# Variants of a minibinder against an Aquilegia coerulea repeat protein

The target is the pentacotripeptide-repeat region of a PRORP domain-containing protein from Aquilegia coerulea.

Target sequence: MTQNGYQPTLLLANRLLLMYVSCGRLDSAHQLFDKMLLKDSIIWATMIVGHFDNGEHVETLTLFKLIQEQCGLLEDASMWGLIVDCVLRACIQTGDFELGTQIHGLVLKMDKRIFNKGGGCSDDLFIGSLLINFIGKLGCISSARCIFDKVELRDTVVWTNMIVVYSREEHFKEVLEVFKEMGRSGSEKNNFTLSSVIRACGRMGDGRGGRQVHCNAIKLGIEWDQFVQCSLVDMYGKCGMVKDARKLFEMARGYEKRTNNLCWNAMLTGYAQNGFYNEAIKFLYEMQSNGVQPPESLLNQVRIDCGN

Starting binder: MTVKELARKFRREHPRPVSEETRQNRRDILDILYNALGGDMEIDDALFRLVYFMMRNLYEKDQAAQ

Modelled complex:
């Protein structure tokens, strides 16, 4: 870029690219892009965002590889964040986890400022939180933990993403440890936070811990959330507290229908796993009379639990 | 978020006056979105952020030149 970095041809080319990608004319965008001698960070971002927005995720990844070959690093940190966000999301959609892992390495090499929110006009580019989520989906918990440790100012999203990663990978002890750290930090908890922690309590058989998290949900006014309610039913069932699970199940039926199947399945599992076989069979009839069909895998598990 | 909401959010967050050239360049960018999507259609998050950054880049360069 010269002192006249906004020469009419470059600004016009950028607007033409935006027009082409906004209209879905990706072939025209490529033709213009390939002919350009100068490409600044905005030109690259326009092509990548445009292809991502149009669902062309493979091409989004190809364009990113071209940046790495031709530019190495972009000057504008905020455009870099937007590009990485789109590319990581494209890696998830295409299943290209090798490239996503390479991006993780590149971000670790860069300045720590990328991991933390700035006070600028755009605070949507918190790359650290996105990387924790992506790497957790790969099952690379130690890498996700490494990024988490490098984030200096953790907000609710960063804490919750790390908890969700540990819960998804069934590292339930670590879920409870991070939840305690989150509590000491004073960060706000949300329904995703509590649902993940409740699941961990149930899987570990920690009924006392589960009751404490249940009380937290009540104090926060989110005990009515469908995912929290279903998690509580499941947790109480796994902890042998079947009457508590049934009471919560009846409360959940009064709220929303879309997640009722999960609560129905959790309650059935609670009866069967705790030896309440007559109640499990009666509950199956109740499910059928309400138009709820459990998955075949759950029916097979109930038969196993009931000694059939 | 719509194109109209993007324009409103940007003006709220960047209240300092800009040159007529910068004002026209921002309008040209918004007009591209209006023609492609319509003013009342929702913008995908990635496209929203891209256009916001384009307009912010113009704003910051205008402010530095003053």
């Amino acid at each position: 870029m010269t002192q006249n970095g906004y020469q009419p041809t470059l600004l016009l080319a950028n607007r033409l690219l935006l027009m082409y990608v906004s209209c879905g004319r990706l072939d025209s965008a490529h033709q213009l892009f390939d002919k350009m001698l100068l490409k600044d960070s905005i030109i690259w971002a326009t092509m990548i965002v445009g292809h991502f927005d149009n669902g062309e995720h493979v091409e989004t990844l190809t364009l990113f590889k071209l940046i790495q070959e031709q530019c190495g690093l972009l000057e504008d940190a905020s455009m870099w964040g937007l590009i990485v966000d789109c590319v990581l999301r494209a890696c998830i959609q295409t299943g290209d986890f090798e490239l996503g892992t390479q991006i993780h390495g590149l971000v670790l090499k860069m300045d720590k400022r990328i991991f933390n929110k700035g006070g600028g006009c755009s605070d949507d580019l918190f790359i650290g939180s996105l990387l924790i989520n992506f790497i957790g989906k790969l099952g690379c918990i130690s890498s996700a933990r490494c990024i988490f440790d490098k984030v200096e100012l953790r907000d609710t999203v960063v804490w919750t993403n790390m908890i969700v990663v540990y819960s998804r990978e069934e590292h339930f002890k670590e879920v409870l440890e991070v939840f305690k750290e989150m509590g000491r930090s004073g960060s706000e908890k949300n329904n995703f936070t509590l649902s993940s922690v409740i699941r961990a309590c149930g899987r570990m058989g920690d009924g006392r811990g589960g009751r404490q998290v249940h009380c937290n949900a009540i104090k926060l006014g989110i005990e009515w959330d469908q995912f929290v309610q279903c998690s509580l039913v499941d947790m109480y069932g796994k902890c042998g507290m079947v009457k508590d699970a049934r009471k919560l199940f009846e409360m959940a039926r009064g709220y929303e229908k879309r997640t009722n199947n999960l609560c129905w399945n959790a309650m059935l599992t609670g009866y069967a796993q705790n030896g309440f076989y007559n109640e499990a069979i009666k509950f199956l009839y109740e499910m059928q009379s309400n138009g709820v069909q459990p998955p075949e895998s759950l029916l097979n598990q109930v038969r196993i639990d009931c000694g059939n | 978020m719509t194109v109209k909401e993007l324009a409103r959010k940007f003006r709220r967050e960047h209240p300092r006056p800009v040159s007529e050239e910068t004002r026209q360049n921002r309008r040209d960018i918004l007009d591209i979105l209006y023609n492609a999507l319509g003013g009342d259609m929702e913008i995908d998050d990635a496209l929203f952020r891209l256009v916001y950054f384009m307009m912010r880049n113009l704003y910051e360069k205008d402010q530095a030149a003053q």

All structures and binding outcomes described here are computed rather than measured.

## Trial 1: D28E and R56N

The binder changes D28E and R56N are inferior by the score to the starting design, which remains the template. E28 keeps the salt bridge to target R15, while N56 loses the arginine's marginal contact with target S78 and C121. These small differences do not clearly explain the decline.

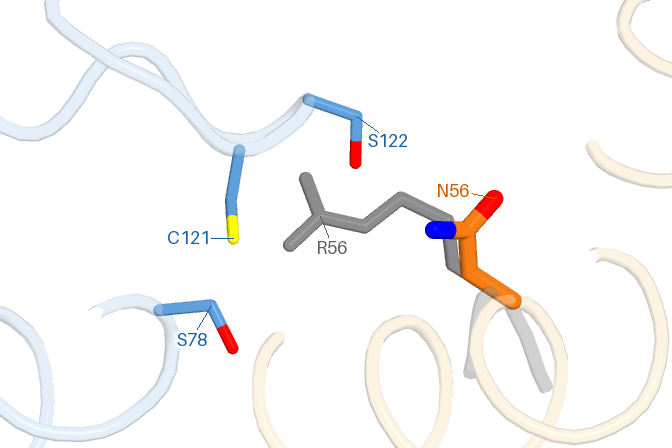
R56N near target S78, C121 and S122, with the old side chain gray, the new one orange and target residues blue. In every panel, a dashed line is a polar contact in that particular model; a bond that most other predictions lack is treated as absent in the text.

## Trial 2: F48R

F48R is superior by the score and enters the template. In binder helix 3, the phenylalanine has no consistent partner, whereas the arginine forms a salt bridge with target D123. Pairing a positive charge with this acidic loop probably accounts for the gain.

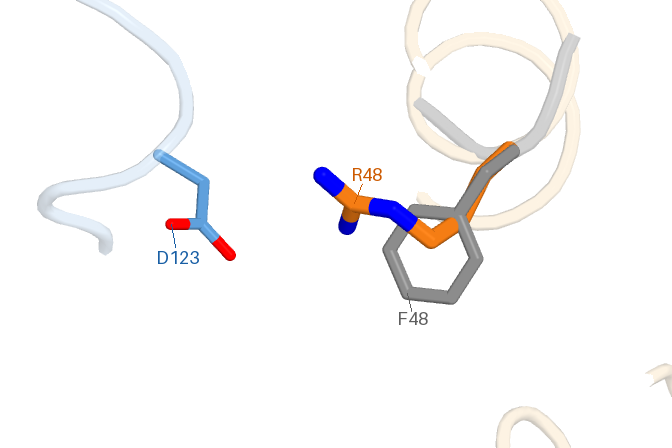
F48R beside target D123.

## Trial 3: K9E, R48E and L58F

Together, K9E, R48E and L58F are far inferior by the score. No reliable binding pose is predicted. In the template, K9 and R48 both pair with target D123, so glutamates would plausibly turn attraction into repulsion. Enlarging L58, which rests against target L11, may also contribute.

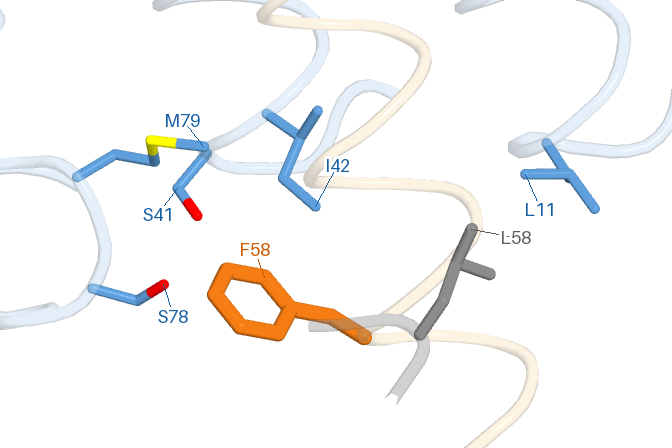
L58F overlaid on the template's pose, near target L11, I42 and M79.

## Trial 4: A36E and R49Y

The variant with A36E and R49Y is far inferior by the score, and its placement on the target is uncertain. Template R49 lies against target L82 and forms a salt bridge with D85, which tyrosine cannot reproduce. A36E adds bulk and charge where alanine meets target S22. Either change could be responsible.

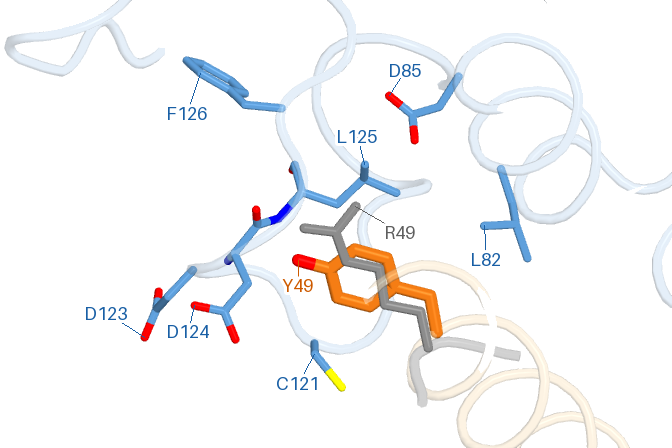
R49Y among target L82, D85, D123 and L125.

## Trial 5: N25Q, A36Q and A46S

Combining N25Q, A36Q and A46S is inferior by the score. Q25 still touches target L11 but lacks the hydrogen bond to R15, and S46 only grazes target F52, against which alanine packs. Binder D44 also loses contact with target D53. These losses may outweigh Q36's added contact with target C23 and a new hydrogen bond from binder K9 to target S122.

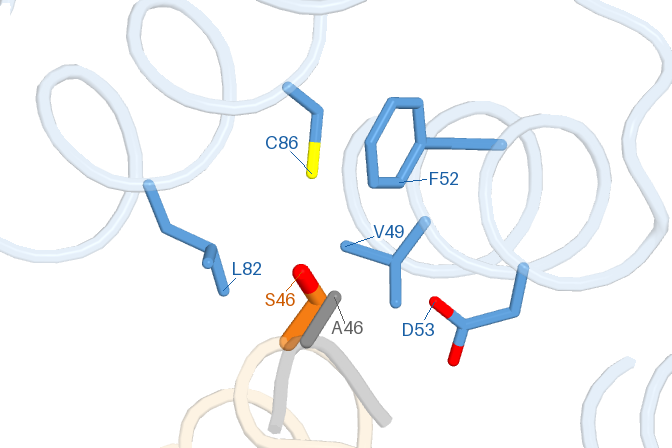
A46S near target V49, F52 and D53.

## Trial 6: I32E, L50E and R56H

With I32E, L50E and R56H, the design is far inferior by the score. It has no dependable modelled pose. Template I32 sits against target R15, L18 and M19, and L50 against target A45, T46, V49, M79 and L82. Charging these largely nonpolar contacts is probably costly, and histidine is unlikely to preserve R56's salt bridge to target D124.

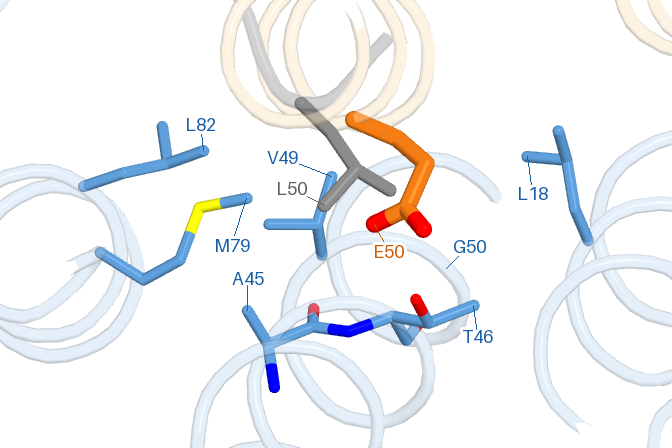
L50E superimposed on the template's pose, among target A45, T46, V49 and L82.

## Trial 7: L50E

L50E alone is also far inferior by the score, again without a reliable pose. This change is therefore enough to disrupt the predicted interface, probably because it would bury a carboxylate in a mostly hydrophobic patch. It does not show whether the other two changes in trial 6 are harmless.

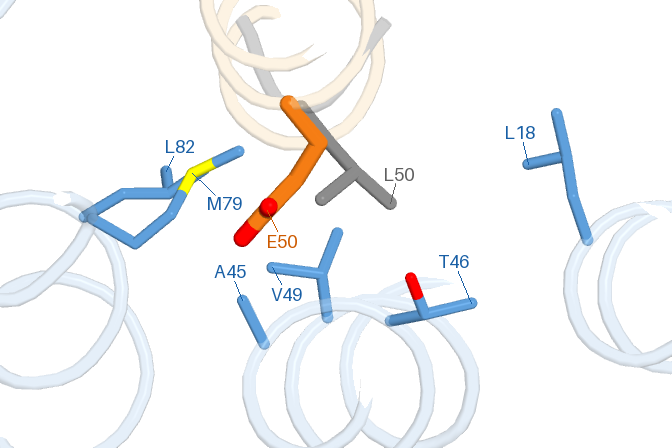
L50E laid onto the template's pose, with target A45, T46, V49, M79 and L82.

## Trial 8: E13D and D44P

The pair E13D and D44P is superior by the score, and both are carried forward. Position 13, in binder helix 1, makes no lasting target contact before or after. In the binder loop, proline keeps the contact with target D53 while removing a negative charge beside it, and the backbone of binder L47 gains a hydrogen bond to D53. Relief of repulsion is a plausible cause, though D44P is not tested alone. The gain comes despite lost contacts, including binder K9's salt bridge to target D123.

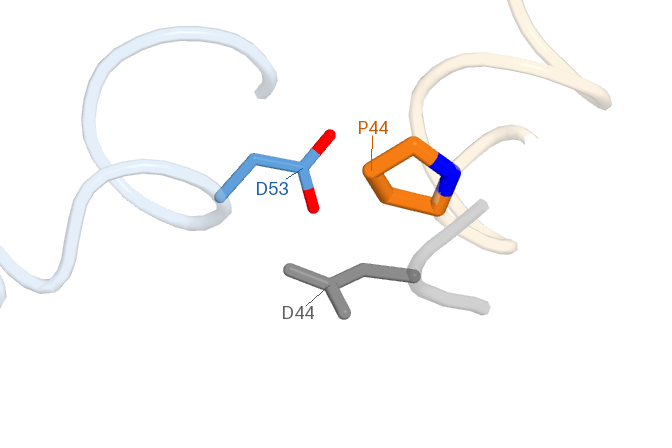
D44P beside target D53.

## Trial 9: N25E, L33A and F53L

N25E, L33A and F53L leave the design about level by the score, so the template stands. E25 loses the hydrogen bond to target R15, and A33 gives up a faint contact with target S22. Position 53 shifts from target I42, D76 and M79 to S78, M79 and L82. Losses and gains may cancel, or each may be small.

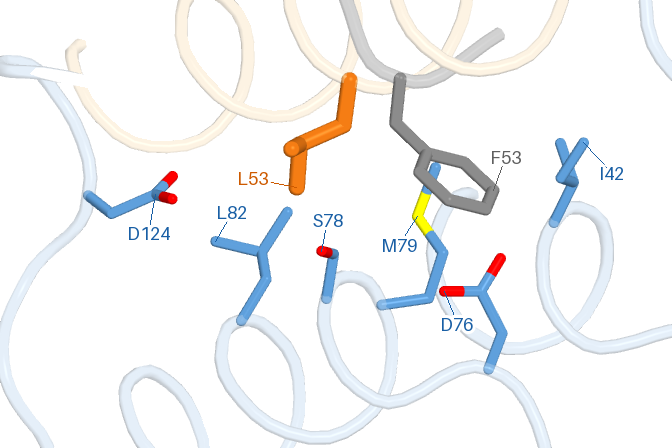
F53L among target I42, D76, S78, M79 and L82.

## Trial 10: N25E, L33H and P44H

The combination of N25E, L33H and P44H is far inferior by the score. H33 forms a hydrogen bond to target S22 and H44 one to target D53, but the bonds from binder N25 to target R15 and from the binder L47 backbone to D53 disappear. Since N25E also occurs in the level result of trial 9, the histidines are the likelier cause, despite their new contacts.

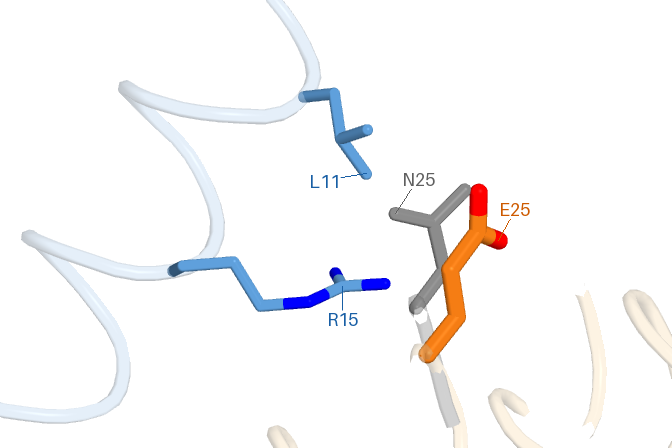
N25E near target L11 and R15.

## Trial 11: I32E, L37N and P44I

Introducing I32E, L37N and P44I gives a design far inferior by the score, with no trustworthy pose. As in trial 6, glutamate replaces the isoleucine that covers target L18 and M19, a probable chemical mismatch. Template L37 only brushes target S22 and P44 meets target D53, but the effects of replacing them cannot be separated out.

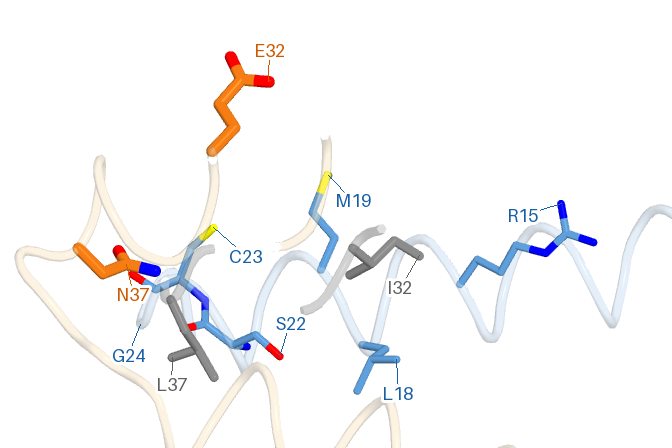
I32E and L37N overlaid on the template's pose, near target R15, L18, M19 and S22.

## Trial 12: L33A, L47P and M54R

By the score, L33A, L47P and M54R are together far inferior. Proline has no amide hydrogen, and position 47 loses its backbone hydrogen bond to target D53. R54 gains hydrogen bonds to target T46 and the N14 backbone, but brings charge against nonpolar L18 and I42, while binder V51 loses contact with L18. Both changes seem likelier causes than L33A, which is tolerated in trial 9.

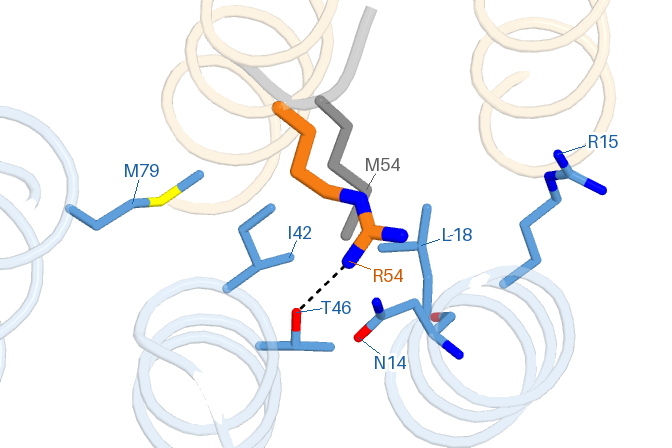
M54R among target N14, L18, I42 and T46.

## Trial 13: E21K, L47I and L50V

The changes E21K, L47I and L50V prove inferior by the score. Position 21 has no steady target partner, and I47 retains the backbone bond to target D53. The shorter V50 no longer reaches target L82, and binder I32 loses target L18. Looser hydrophobic packing may explain the decline.

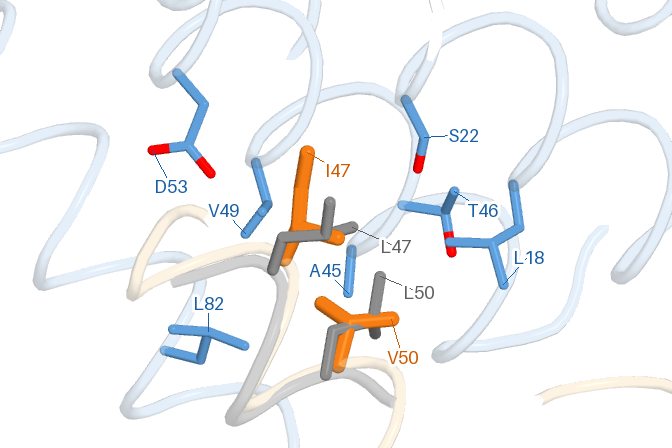
L50V and L47I near target A45, T46, V49, D53 and L82.

## Trial 14: A36G, F53L and M55L

The variant carrying A36G, F53L and M55L is superior by the score and becomes the template. L53 settles against target S78, M79 and L82, G36 only skims target S22 and C23, and position 55 stays without a regular partner. Binder A46 gains contact with target V49, and L47 with target S22 and V49. Helix 3 may seat better with smaller side chains at 36 and 53, but no single change can be credited.

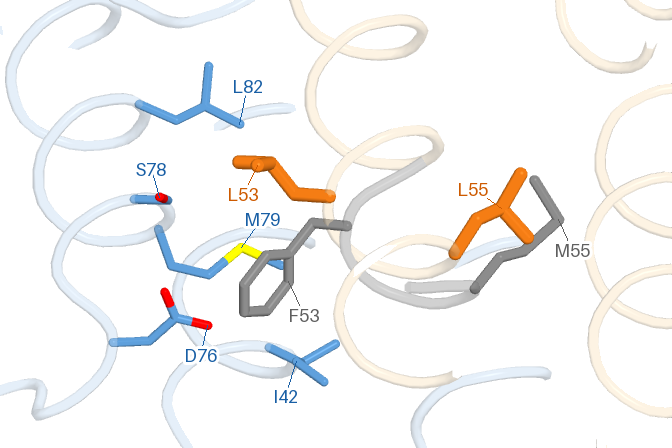
F53L and M55L with target I42, D76, S78, M79 and L82.

## Trial 15: G36N, L37H and L53M

G36N, L37H and L53M are inferior by the score to the new template. M53 keeps leucine's partners, N36 presses against target S22 and C23, and H37 loses a slight contact with S22. Binder L47 loses target S22 and V49, and L50 loses target M79, suggesting that helix 3 fits less closely.

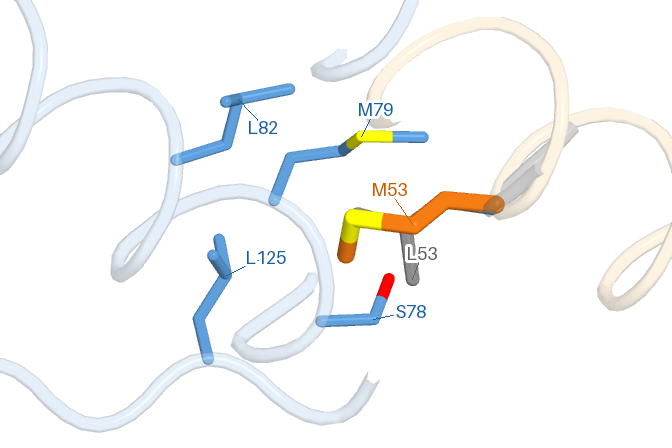
L53M among target S78, M79, L82 and L125.

## Trial 16: G36A and D45K

With G36A and D45K, the design is roughly equivalent by the score, and neither change is kept. A36 contacts target S22 and C23, while K45 loses the aspartate's glancing contact with target D53 and forms no salt bridge. Alanine appears tolerable at 36, although the two changes could offset each other.

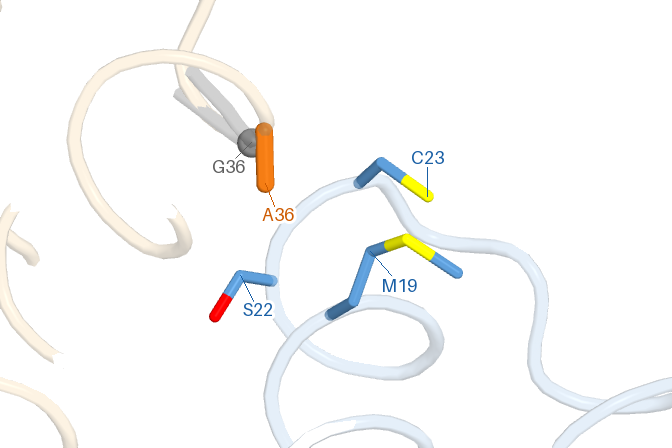
G36A near target M19, S22 and C23.

## The final design and what the predictions favor

The best design is the trial 14 variant, carrying E13D, A36G, D44P, F48R, F53L and M55L. It is far superior by the score to the start, and its interface is predicted with confidence.

Final sequence: MTVKELARKFRRDHPRPVSEETRQNRRDILDILYNGLGGDMEIPDALRRLVYLMLRNLYEKDQAAQ

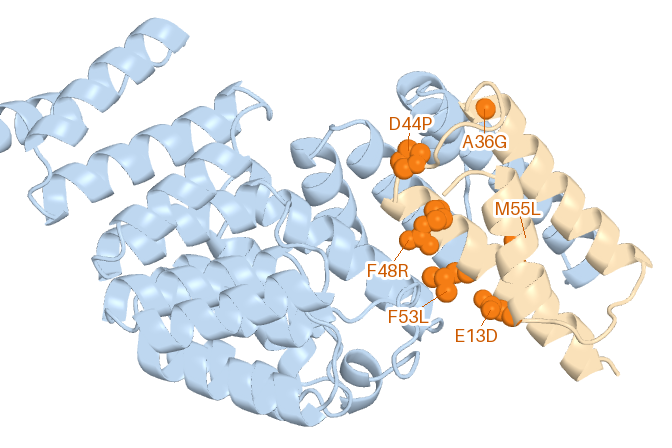
The final complex, with the target pale blue, the binder pale orange and side chains that differ from the start as orange spheres.

The predictions favor a hydrophobic center, with binder L50 spanning target A45, T46, V49, M79 and L82. Nonpolar binder residues extend it: I32 and V51 at target L18, A46 and L47 at V49, L53 at M79 and L82, and M54 at I42.

Around this center, they favor complementary charges. Binder K9 and R48 pair with target D123, R49 with D85, R56 with D124, and D28 with R15. Binder N25 and N57 add hydrogen bonds to target R15 and D76, respectively. The leading designs also have proline at 44, a small residue at 36 and a backbone hydrogen bond from 47 to target D53.

The clearest thing to avoid is a negative charge at binder position 50. Evidence from combined changes also argues against acids at 9, 32, 44 and 48, arginine at 54, proline at 47, a shorter side chain at 50 and the loss of R49.